Side-chain substitutions in a minibinder against a DUF3455 protein

The target was a DUF3455 domain-containing protein from Methylococcaceae.

Target sequence: MVKRKYKYLAGCLTVVLSVPCFSGIDELPESLRPPEAYRQLQTVHAKGDQIYQCTLEQGQYVWKVTAPDAALYDDNGNIVGNHYAGPIWEYKAGSKVRGNVVAKVDKSAEGAISWLLLEVVEHNGAGFLADVSYINRINTQMGLPPATPCGSNNPGAEKRSPYQADYVFYGK

Starting minibinder sequence: MTEIERLYAELSPEDKRFADEVRREAERAGLDPALYEEAVRLLASGRMSNELREKFAALGGDTRAFDRYLSDQ

Here is the predicted structure of the unmutated complex.
């Protein structure tokens, strides 16, 4: 039903068929849907940081994300893996996948990093991740570049921005 | 002022830098200007995907700007 608390359900009272206003399927933008043959296998909940580096790019100093550094949790709050540079998802120290972003939808107006669709481009190890071909990052919170300035006085500086997200894994 | 100029003006600094890279590559490779316009519309709606990247690739355009933009998490 609801991954988040909706305190304004009263507005749906006159039309029972307003269910789409909190349907998980209708919330995923079309551009982020994996190909039709793939099914949701598992969702994990990430909590950690986006790591930024102050980088000179095209004559302008900007905060560029270099890596996530996050723990992955199941629905019961148990740690089940890690997410780090690559980007790589590691599950129970047994299997890894590396993804490549193939679509994103901006969420900066909500104060959060983008929602993503990634294609898995490398597998390592056995286990459920060996069957994974696509990953969504959704329900993002925070993780945007640091508010502190990046300029000629701090090139190469590294900053961490806390974030949370859900990662949904898909396979055949 | 055209619709595309209005949309471009409203882009974030990051999205403007990417749009500029796409425009320059389309000009360098002699590609249809509509591809740049599509990039601006997608950015203005907050979306970008491999679909436009693949159009550039199929027409002989350099895709490295897309790869950098999409990899930015």
């Amino acid at each position: 039903m609801v991954k988040r608390k909706y305190k304004y359900l009263a507005g749906c009272l006159t039309v029972v068929l307003s269910v789409p206003c909190f349907s998980g399927i209708d919330e995923l933008p079309e551009s982020l849907r994996p190909p039709e043959a793939y099914r949701q296998l598992q969702t994990v909940h990430a909590k950690g940081d986006q790591i930024y580096q102050c980088t000179l790019e095209q004559g302008q100093y900007v905060w560029k994300v270099t890596a996530p550094d996050a723990a992955l949790y199941d629905d019961n709050g148990n740690i089940v893996g890690n997410h780090y540079a690559g980007p790589i998802w590691e599950y129970k120290a047994g299997s890894k996948v590396r993804g490549n972003v193939v679509a994103k939808v901006d969420k900066s107006a909500e104060g959060a990093i983008s929602w993503l669709l990634l294609e898995v481009v490398e597998h390592n190890g056995a286990g459920f991740l060996a069957d994974v071909s696509y990953i969504n990052r959704i329900n993002t919170q925070m993780g945007l570049p640091p508010a502190t300035p990046c300029g000629s006085n701090n090139p190469g500086a590294e900053k961490r921005s806390p974030y949370q997200a859900d990662y949904v894994f898909y396979g055949k | 002022m055209t619709e595309i100029e209005r949309l471009y003006a409203e882009l974030s600094p990051e999205d403007k830098r990417f749009a500029d890279e796409v425009r320059r590559e389309a000009e360098r490779a002699g590609l249809d200007p509509a591809l740049y316009e599509e990039a601006v519309r997608l950015l203005a709606s907050g979306r970008m995907s491999n679909e436009l990247r693949e159009k550039f690739a199929a027409l002989g355009g350099d895709t490295r700007a897309f790869d950098r933009y999409l990899s930015d998490q």

Every structure and every effect on binding below came from a prediction model, so they are plausible estimates and not measurements.

1. The first mutant combined R17S and Y69R, and it ranked far lower than the starting design. Binder R17, in helix 2, had hydrogen bonded to target Q60, while Y69, in helix 5, had rested against target K104 and bonded to it through the backbone. The mutant could not be placed reliably on the target. An arginine beside K104 could have brought charge repulsion, but neither substitution was tested alone.

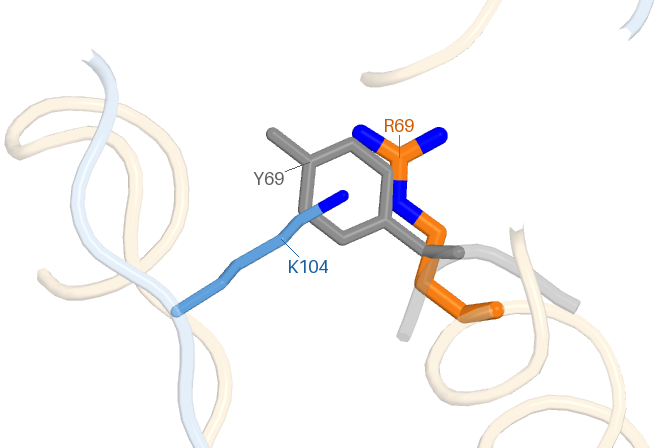
Y69R beside target K104, with the old side chain in gray, the new one in orange and the target in blue. These views use one predicted model apiece and draw its polar contacts as dashes; a bond that most other predictions lack is treated as absent in the text.

2. With E21D, N50D and D72E together, computed binding went down sharply. Binder E21 had only grazed target Q58, but N50 had lain against target V102 with a hydrogen bond between their backbones, and D72 had formed a salt bridge with target K64. No dependable binding mode emerged, so there were no new contacts to interpret. The starting design remained the parent sequence.

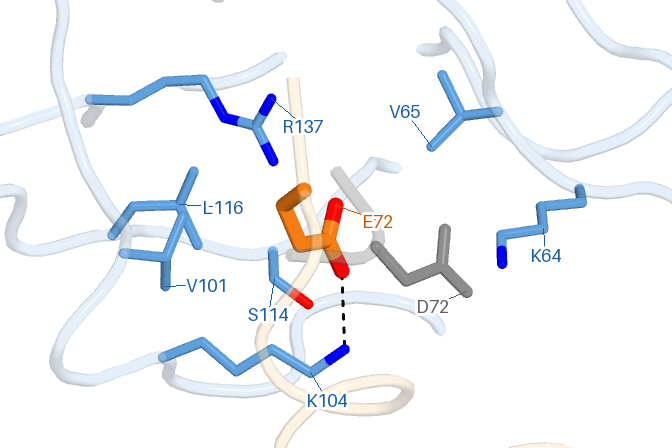
D72E among target K64, K104, L116 and R137.

3. D15S plus Q73Y improved predicted binding and gave a new parent sequence. Binder position 15 made no lasting target contact either way. Q73 had touched target P87 and bonded through its backbone to R137. Y73 spread across target V65, T66, A67, P68 and P87, hydrogen bonded to the T66 backbone, and used its own backbone to bond with target H83 and Y167. Binder D72 also settled against target L116. An aromatic ring plausibly suited this proline-lined patch better than a flexible amide.

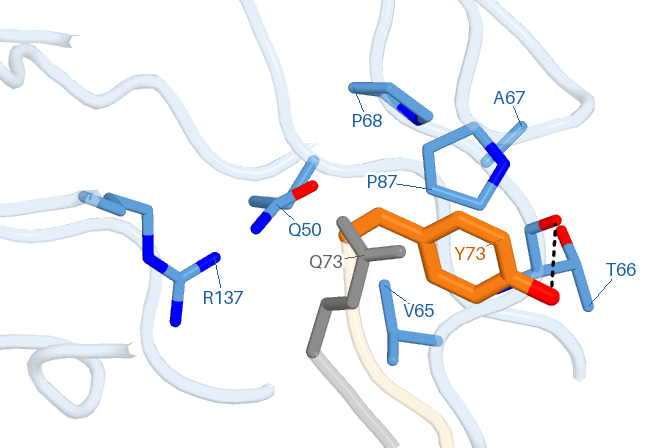
Q73Y with target V65, T66, A67, P68 and P87.

4. The reversion Y73Q, with S15 left in place, was inferior by the score. Glutamine gave up the tyrosine's contacts for a backbone hydrogen bond to target R137 and packing against P145, and binder D72 came away from target L116. This isolated position 73 and showed that the tyrosine itself contributed, so it stayed.

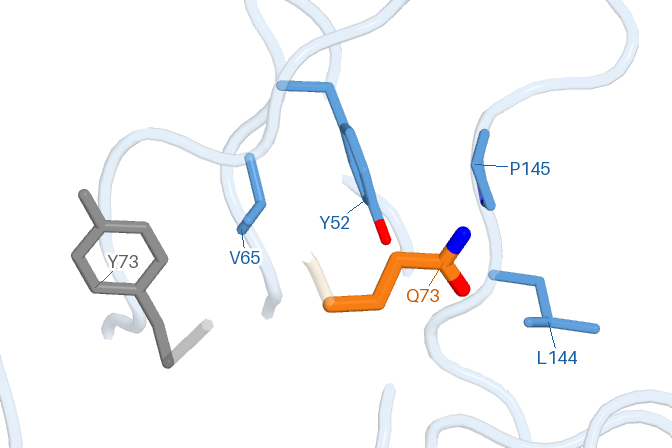
Y73Q near target Y52, V65, L144 and P145, with the old binder overlaid on the new pose.

5. R17D greatly reduced predicted binding. The binder's arginine had both leaned on target Q60 and hydrogen bonded to it, whereas aspartate hardly reached it. The shorter side chain probably could not span the gap from helix 2, although the reversal of charge may also have mattered.

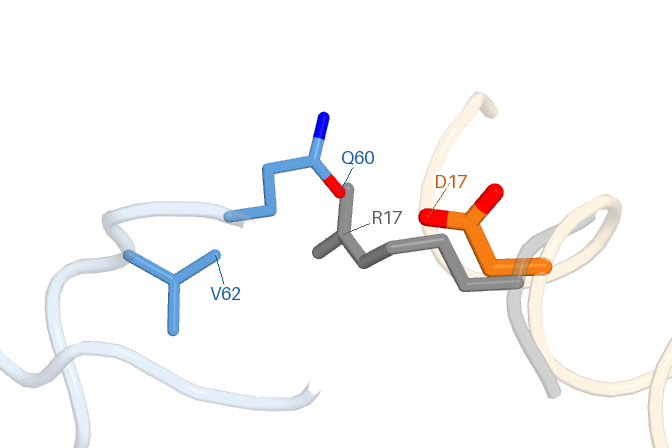
R17D next to target Q60 and V62.

6. The S45E mutant ranked higher and became the parent sequence. Neither serine nor glutamate at this site in binder helix 3 kept up any contact with the target, so the contacts did not explain the gain. Glutamate generally favors helices more than serine does, which made an effect within the binder one possibility.

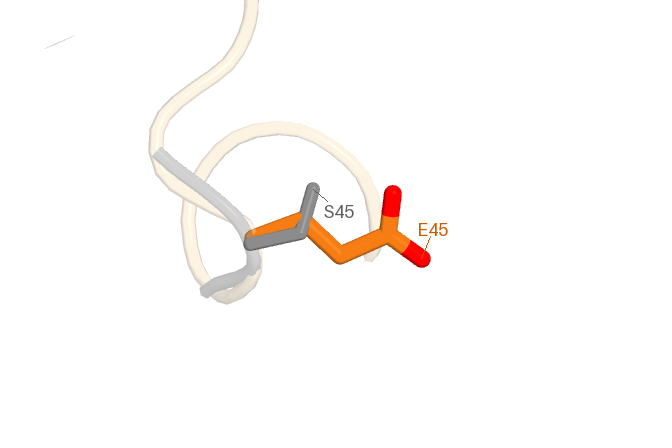
S45E on the binder, with no target residue close enough to be drawn.

7. Computed binding went down when R47Q was paired with R68L. Binder loop residue 47 only brushed target S31, K104 and V105 in either form, and residue 68, in helix 5, remained in marginal contact with target E57 and K64. The clearer changes were indirect. Binder L70 left target K104, and Y73 lost its hydrogen bonds to target T66 and H83 while gaining one to R137, suggesting a less favorable seating of the binder's C-terminus.

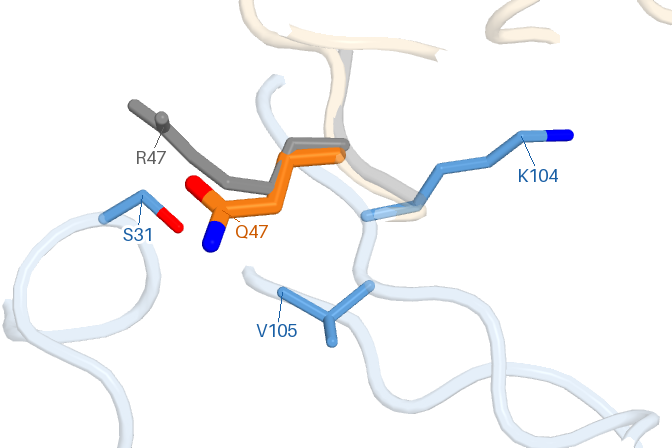
R47Q alongside target S31, K104 and V105.

8. On its own, D72E ranked lower than the parent sequence. Binder D72 had sat against target L116 with a salt bridge to R137. Glutamate kept both, reached target V101 and added a salt bridge to K104. However, neighboring binder Y73 traded its hydrogen bonds with target T66, H83 and Y167 for backbone bonds to Q50 and R137. The extra methylene apparently won local contacts at the cost of disturbing the tyrosine.

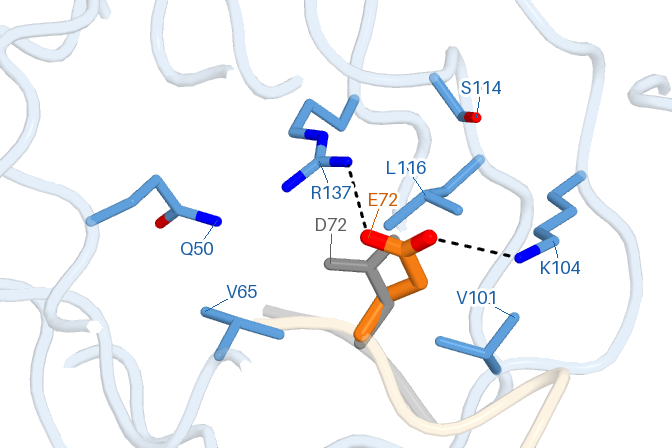
D72E surrounded by target Q50, V101, K104, L116 and R137.

9. The triple mutant R47Q, M48F and R68L was superior by the score and was carried forward as the parent sequence. Binder Q47 now hydrogen bonded to the backbone of target S31, and L68 lay against target E57 and Q58 with a backbone bond to K64. F48 kept methionine's backbone pairing with target K104. Elsewhere, binder S12 bonded to target D106, and E14 formed a salt bridge with target K104, though near the like charge of D106. The hydrogen bonds from binder R17 to target Q60 and from binder G46 to target D106 disappeared, as did L70's contact with K104. Only M48F separated this mutant from mutant 7, so phenylalanine made the difference in this background, perhaps by changing how the loop sat.

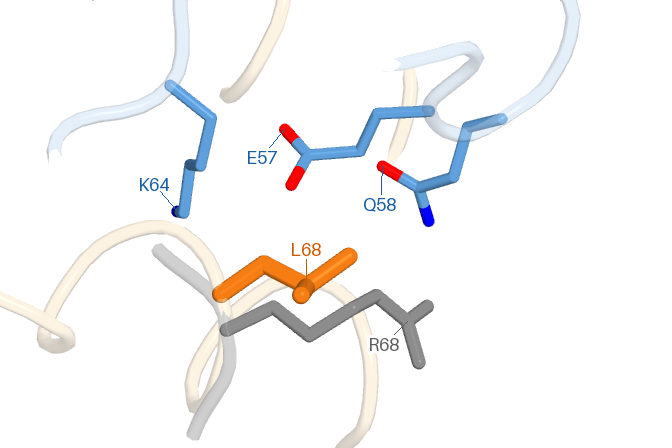
R68L beside target E57, Q58 and K64.

10. Predicted binding fell steeply with D72V. Binder D72 had by now formed salt bridges with both target K104 and R137. Valine preserved the contact with target L116 and added V101, but could not pair with either charge, and binder S12 also lost its bond to target D106. Together with D72E, this suggested that the site favored both a negative charge and a short side chain.

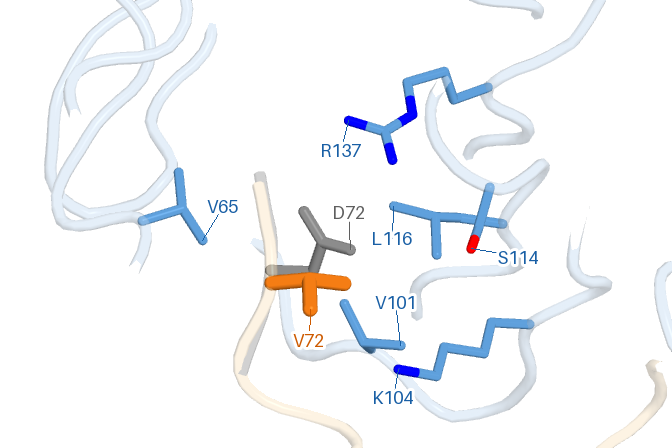
D72V among target V101, K104, L116 and R137.

11. A mutant carrying E21K, S71T and Y73F ranked far lower, and its position on the target was uncertain. Binder E21 had rested on target Q58, S71 had skimmed target K64 and V65, and Y73 had covered the patch around target P68 and P87. Phenylalanine lacks the hydroxyl that presumably bonded to the T66 backbone, but the charge reversal at 21 or the branching at 71 could also have been responsible.

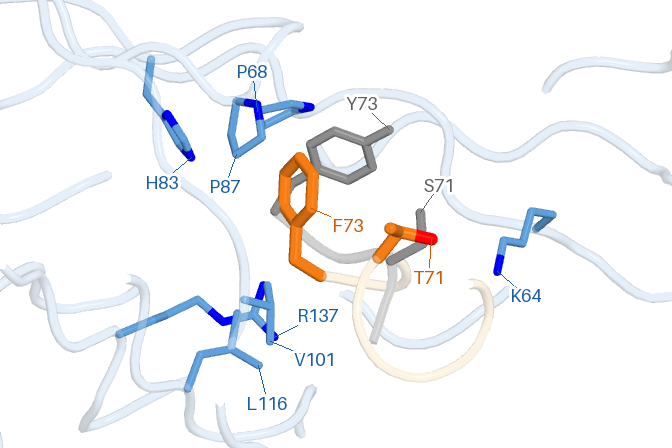
Y73F and S71T overlaid on the earlier design's pose, near target K64, P68, H83 and P87.

12. Q47N left predicted binding essentially unchanged, and the parent sequence was retained. The shorter amide lost the hydrogen bond to the backbone of target S31 and made only glancing contact with E30 and S31, while binder S15 picked up a bond to target D106. Either the S31 bond was worth little or the new one compensated.

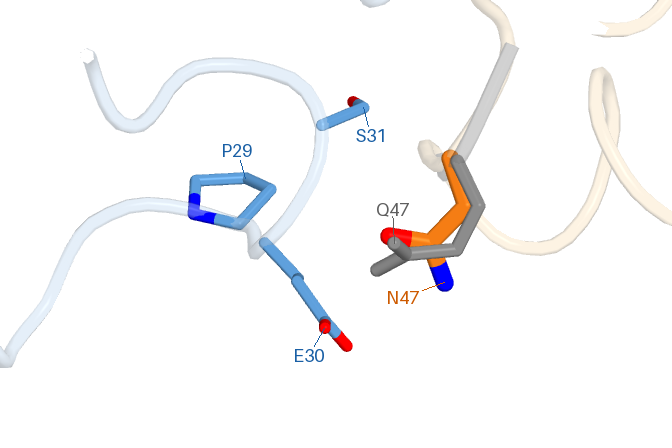
Q47N near target P29, E30 and S31.

13. N50Y was markedly inferior by the score. Tyrosine at this site in binder helix 4 kept both the backbone pairing and the packing with target V102, so the local contacts did not account for the drop. Farther away, binder G46 switched its hydrogen bond from target S31 to D106, and L68 lost its contact with target Q58. The bulky ring may have shifted the binder as a whole.

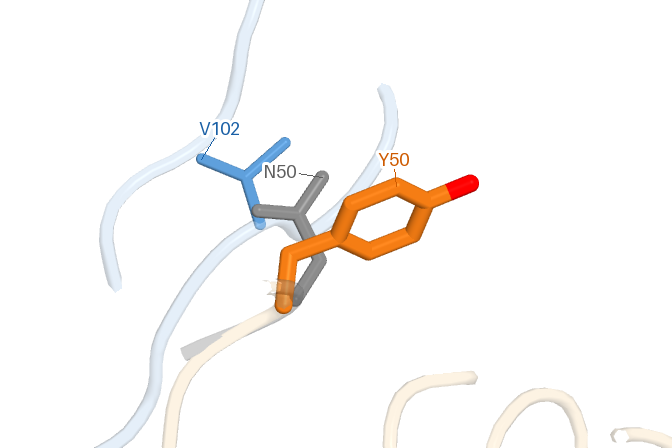
N50Y next to target V102.

14. Restoring arginine with Q47R ranked about level with the parent sequence, which kept Q47. The hydrogen bond to target S31 gave way to a faint contact, and binder R17 stopped resting on target Q60. Since glutamine, asparagine and arginine performed alike, the side chain at 47 seemed to contribute little in this background.

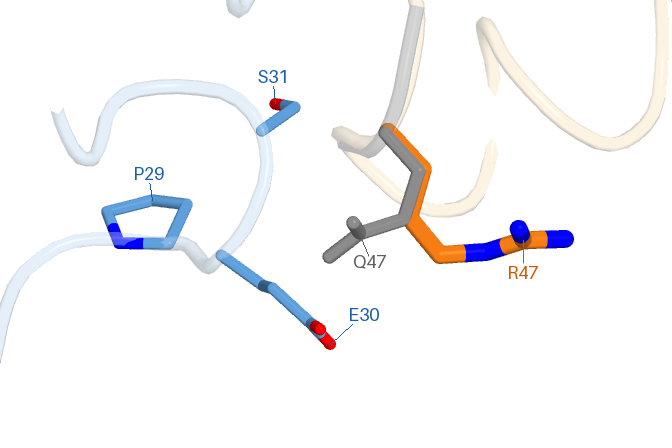
Q47R with target P29, E30 and S31.

15. Combining N50D and Y73Q sent computed binding far down and left no trustworthy model of the complex. These substitutions altered both the binder residue paired with target V102 and the ring lying on target P68 and P87. Y73Q had already been unfavorable alone. N50D had now appeared in two mutants that could not be placed, which cast suspicion on it without isolating it.

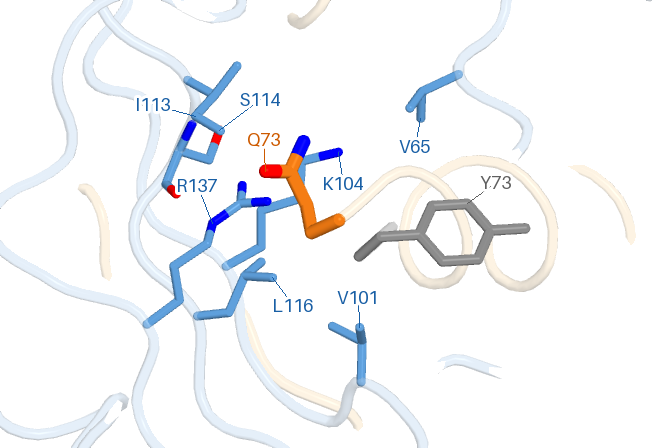
Y73Q overlaid on the earlier design's pose, near target V65, K104, L116 and R137.

16. The L70I mutant showed strongly reduced predicted binding. Leucine in binder helix 5 had contacted target V101, and isoleucine extended this to V102, A103 and K104. Meanwhile, binder S49 lost its hold on target A103, and G46 again moved from target S31 to D106. The β-branched side chain may have crowded the binder loop running along this strand, or suited the helix less well.

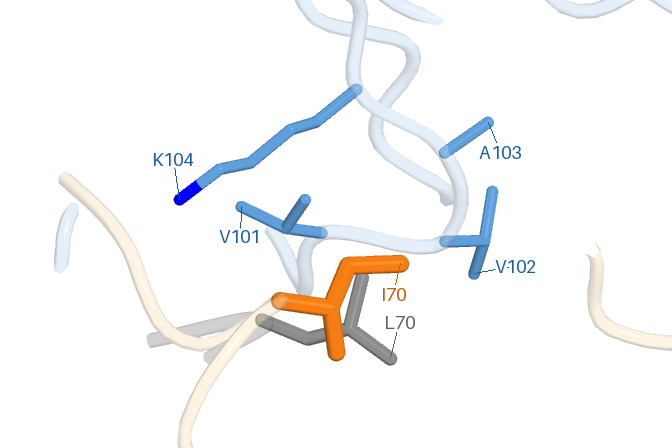
L70I along target V101, V102, A103 and K104.

17. F48L together with S49F ranked far below the parent sequence. Binder L48 touched target A103 but lacked F48's backbone bond to K104, and F49 made no stable contact where serine had met A103. Binder N50 also lost its backbone bond to target V102. Loss of this main-chain pairing was a likely cause, though it could not be assigned to either substitution.

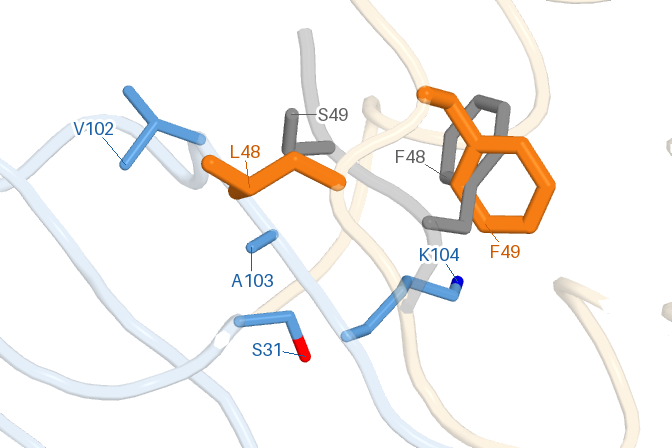
F48L and S49F with target S31, V102, A103 and K104.

18. Computed binding stayed about the same with L68Y, which was not adopted. Tyrosine kept the contact with target E57 and the backbone bond to K64, while leaning on K64 in place of Q58. Binder S71 gained a backbone bond to target K64 as well. This site appeared to accept an aliphatic or an aromatic side chain.

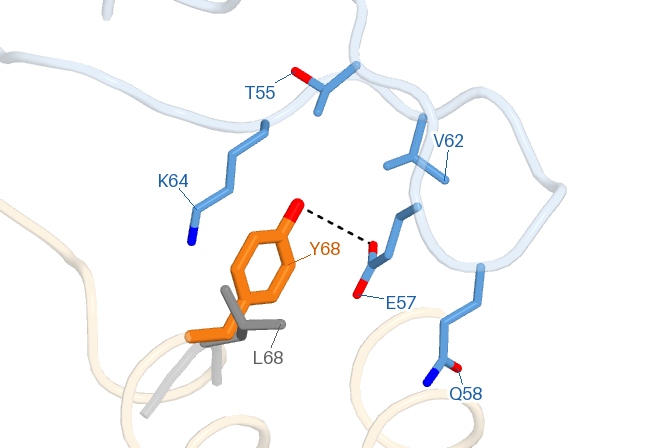
L68Y beside target E57, Q58, V62 and K64.

The best design overall was mutant 9, which carried D15S, S45E, R47Q, M48F, R68L and Q73Y. It ranked far higher than the starting design, and its interface was predicted with confidence.

Final sequence: MTEIERLYAELSPESKRFADEVRREAERAGLDPALYEEAVRLLAEGQFSNELREKFAALGGDTRAFDLYLSDY

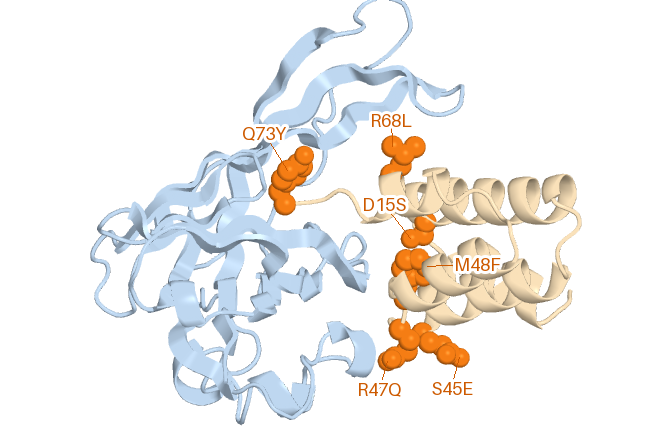
The whole final complex, with the target in pale blue, the binder in pale orange and the side chains that differ from the start as orange spheres.

The predictions favored a binder anchored by its C-terminus. At position 73, that meant tyrosine lying across target V65 to P68 and P87 and hydrogen bonding to the T66 backbone. At position 72, it meant aspartate bridging target K104 and R137, where neither the longer glutamate nor the neutral valine did as well.

They also favored backbone pairing of binder residues 48 to 50 with the target strand from V102 to K104. The preferred combination was phenylalanine at 48, a small serine at 49 and asparagine at 50, with leucine at 70 on target V101 and the original Y69 against K104. Arginine at 17, reaching target Q60 and V62, was much preferred to aspartate, and glutamate at 45 helped without a steady contact. Position 47 tolerated several polar side chains, and 68 took leucine or tyrosine.

The changes to avoid, by these predictions, were a bulky ring at 50, isoleucine at 70, loss of the charge at 72, and substitutions that broke the backbone pairing or unsettled Y73. Extra contacts at a substituted residue were a poor guide, since both D72E and L70I added them and ranked lower while other binder residues lost theirs.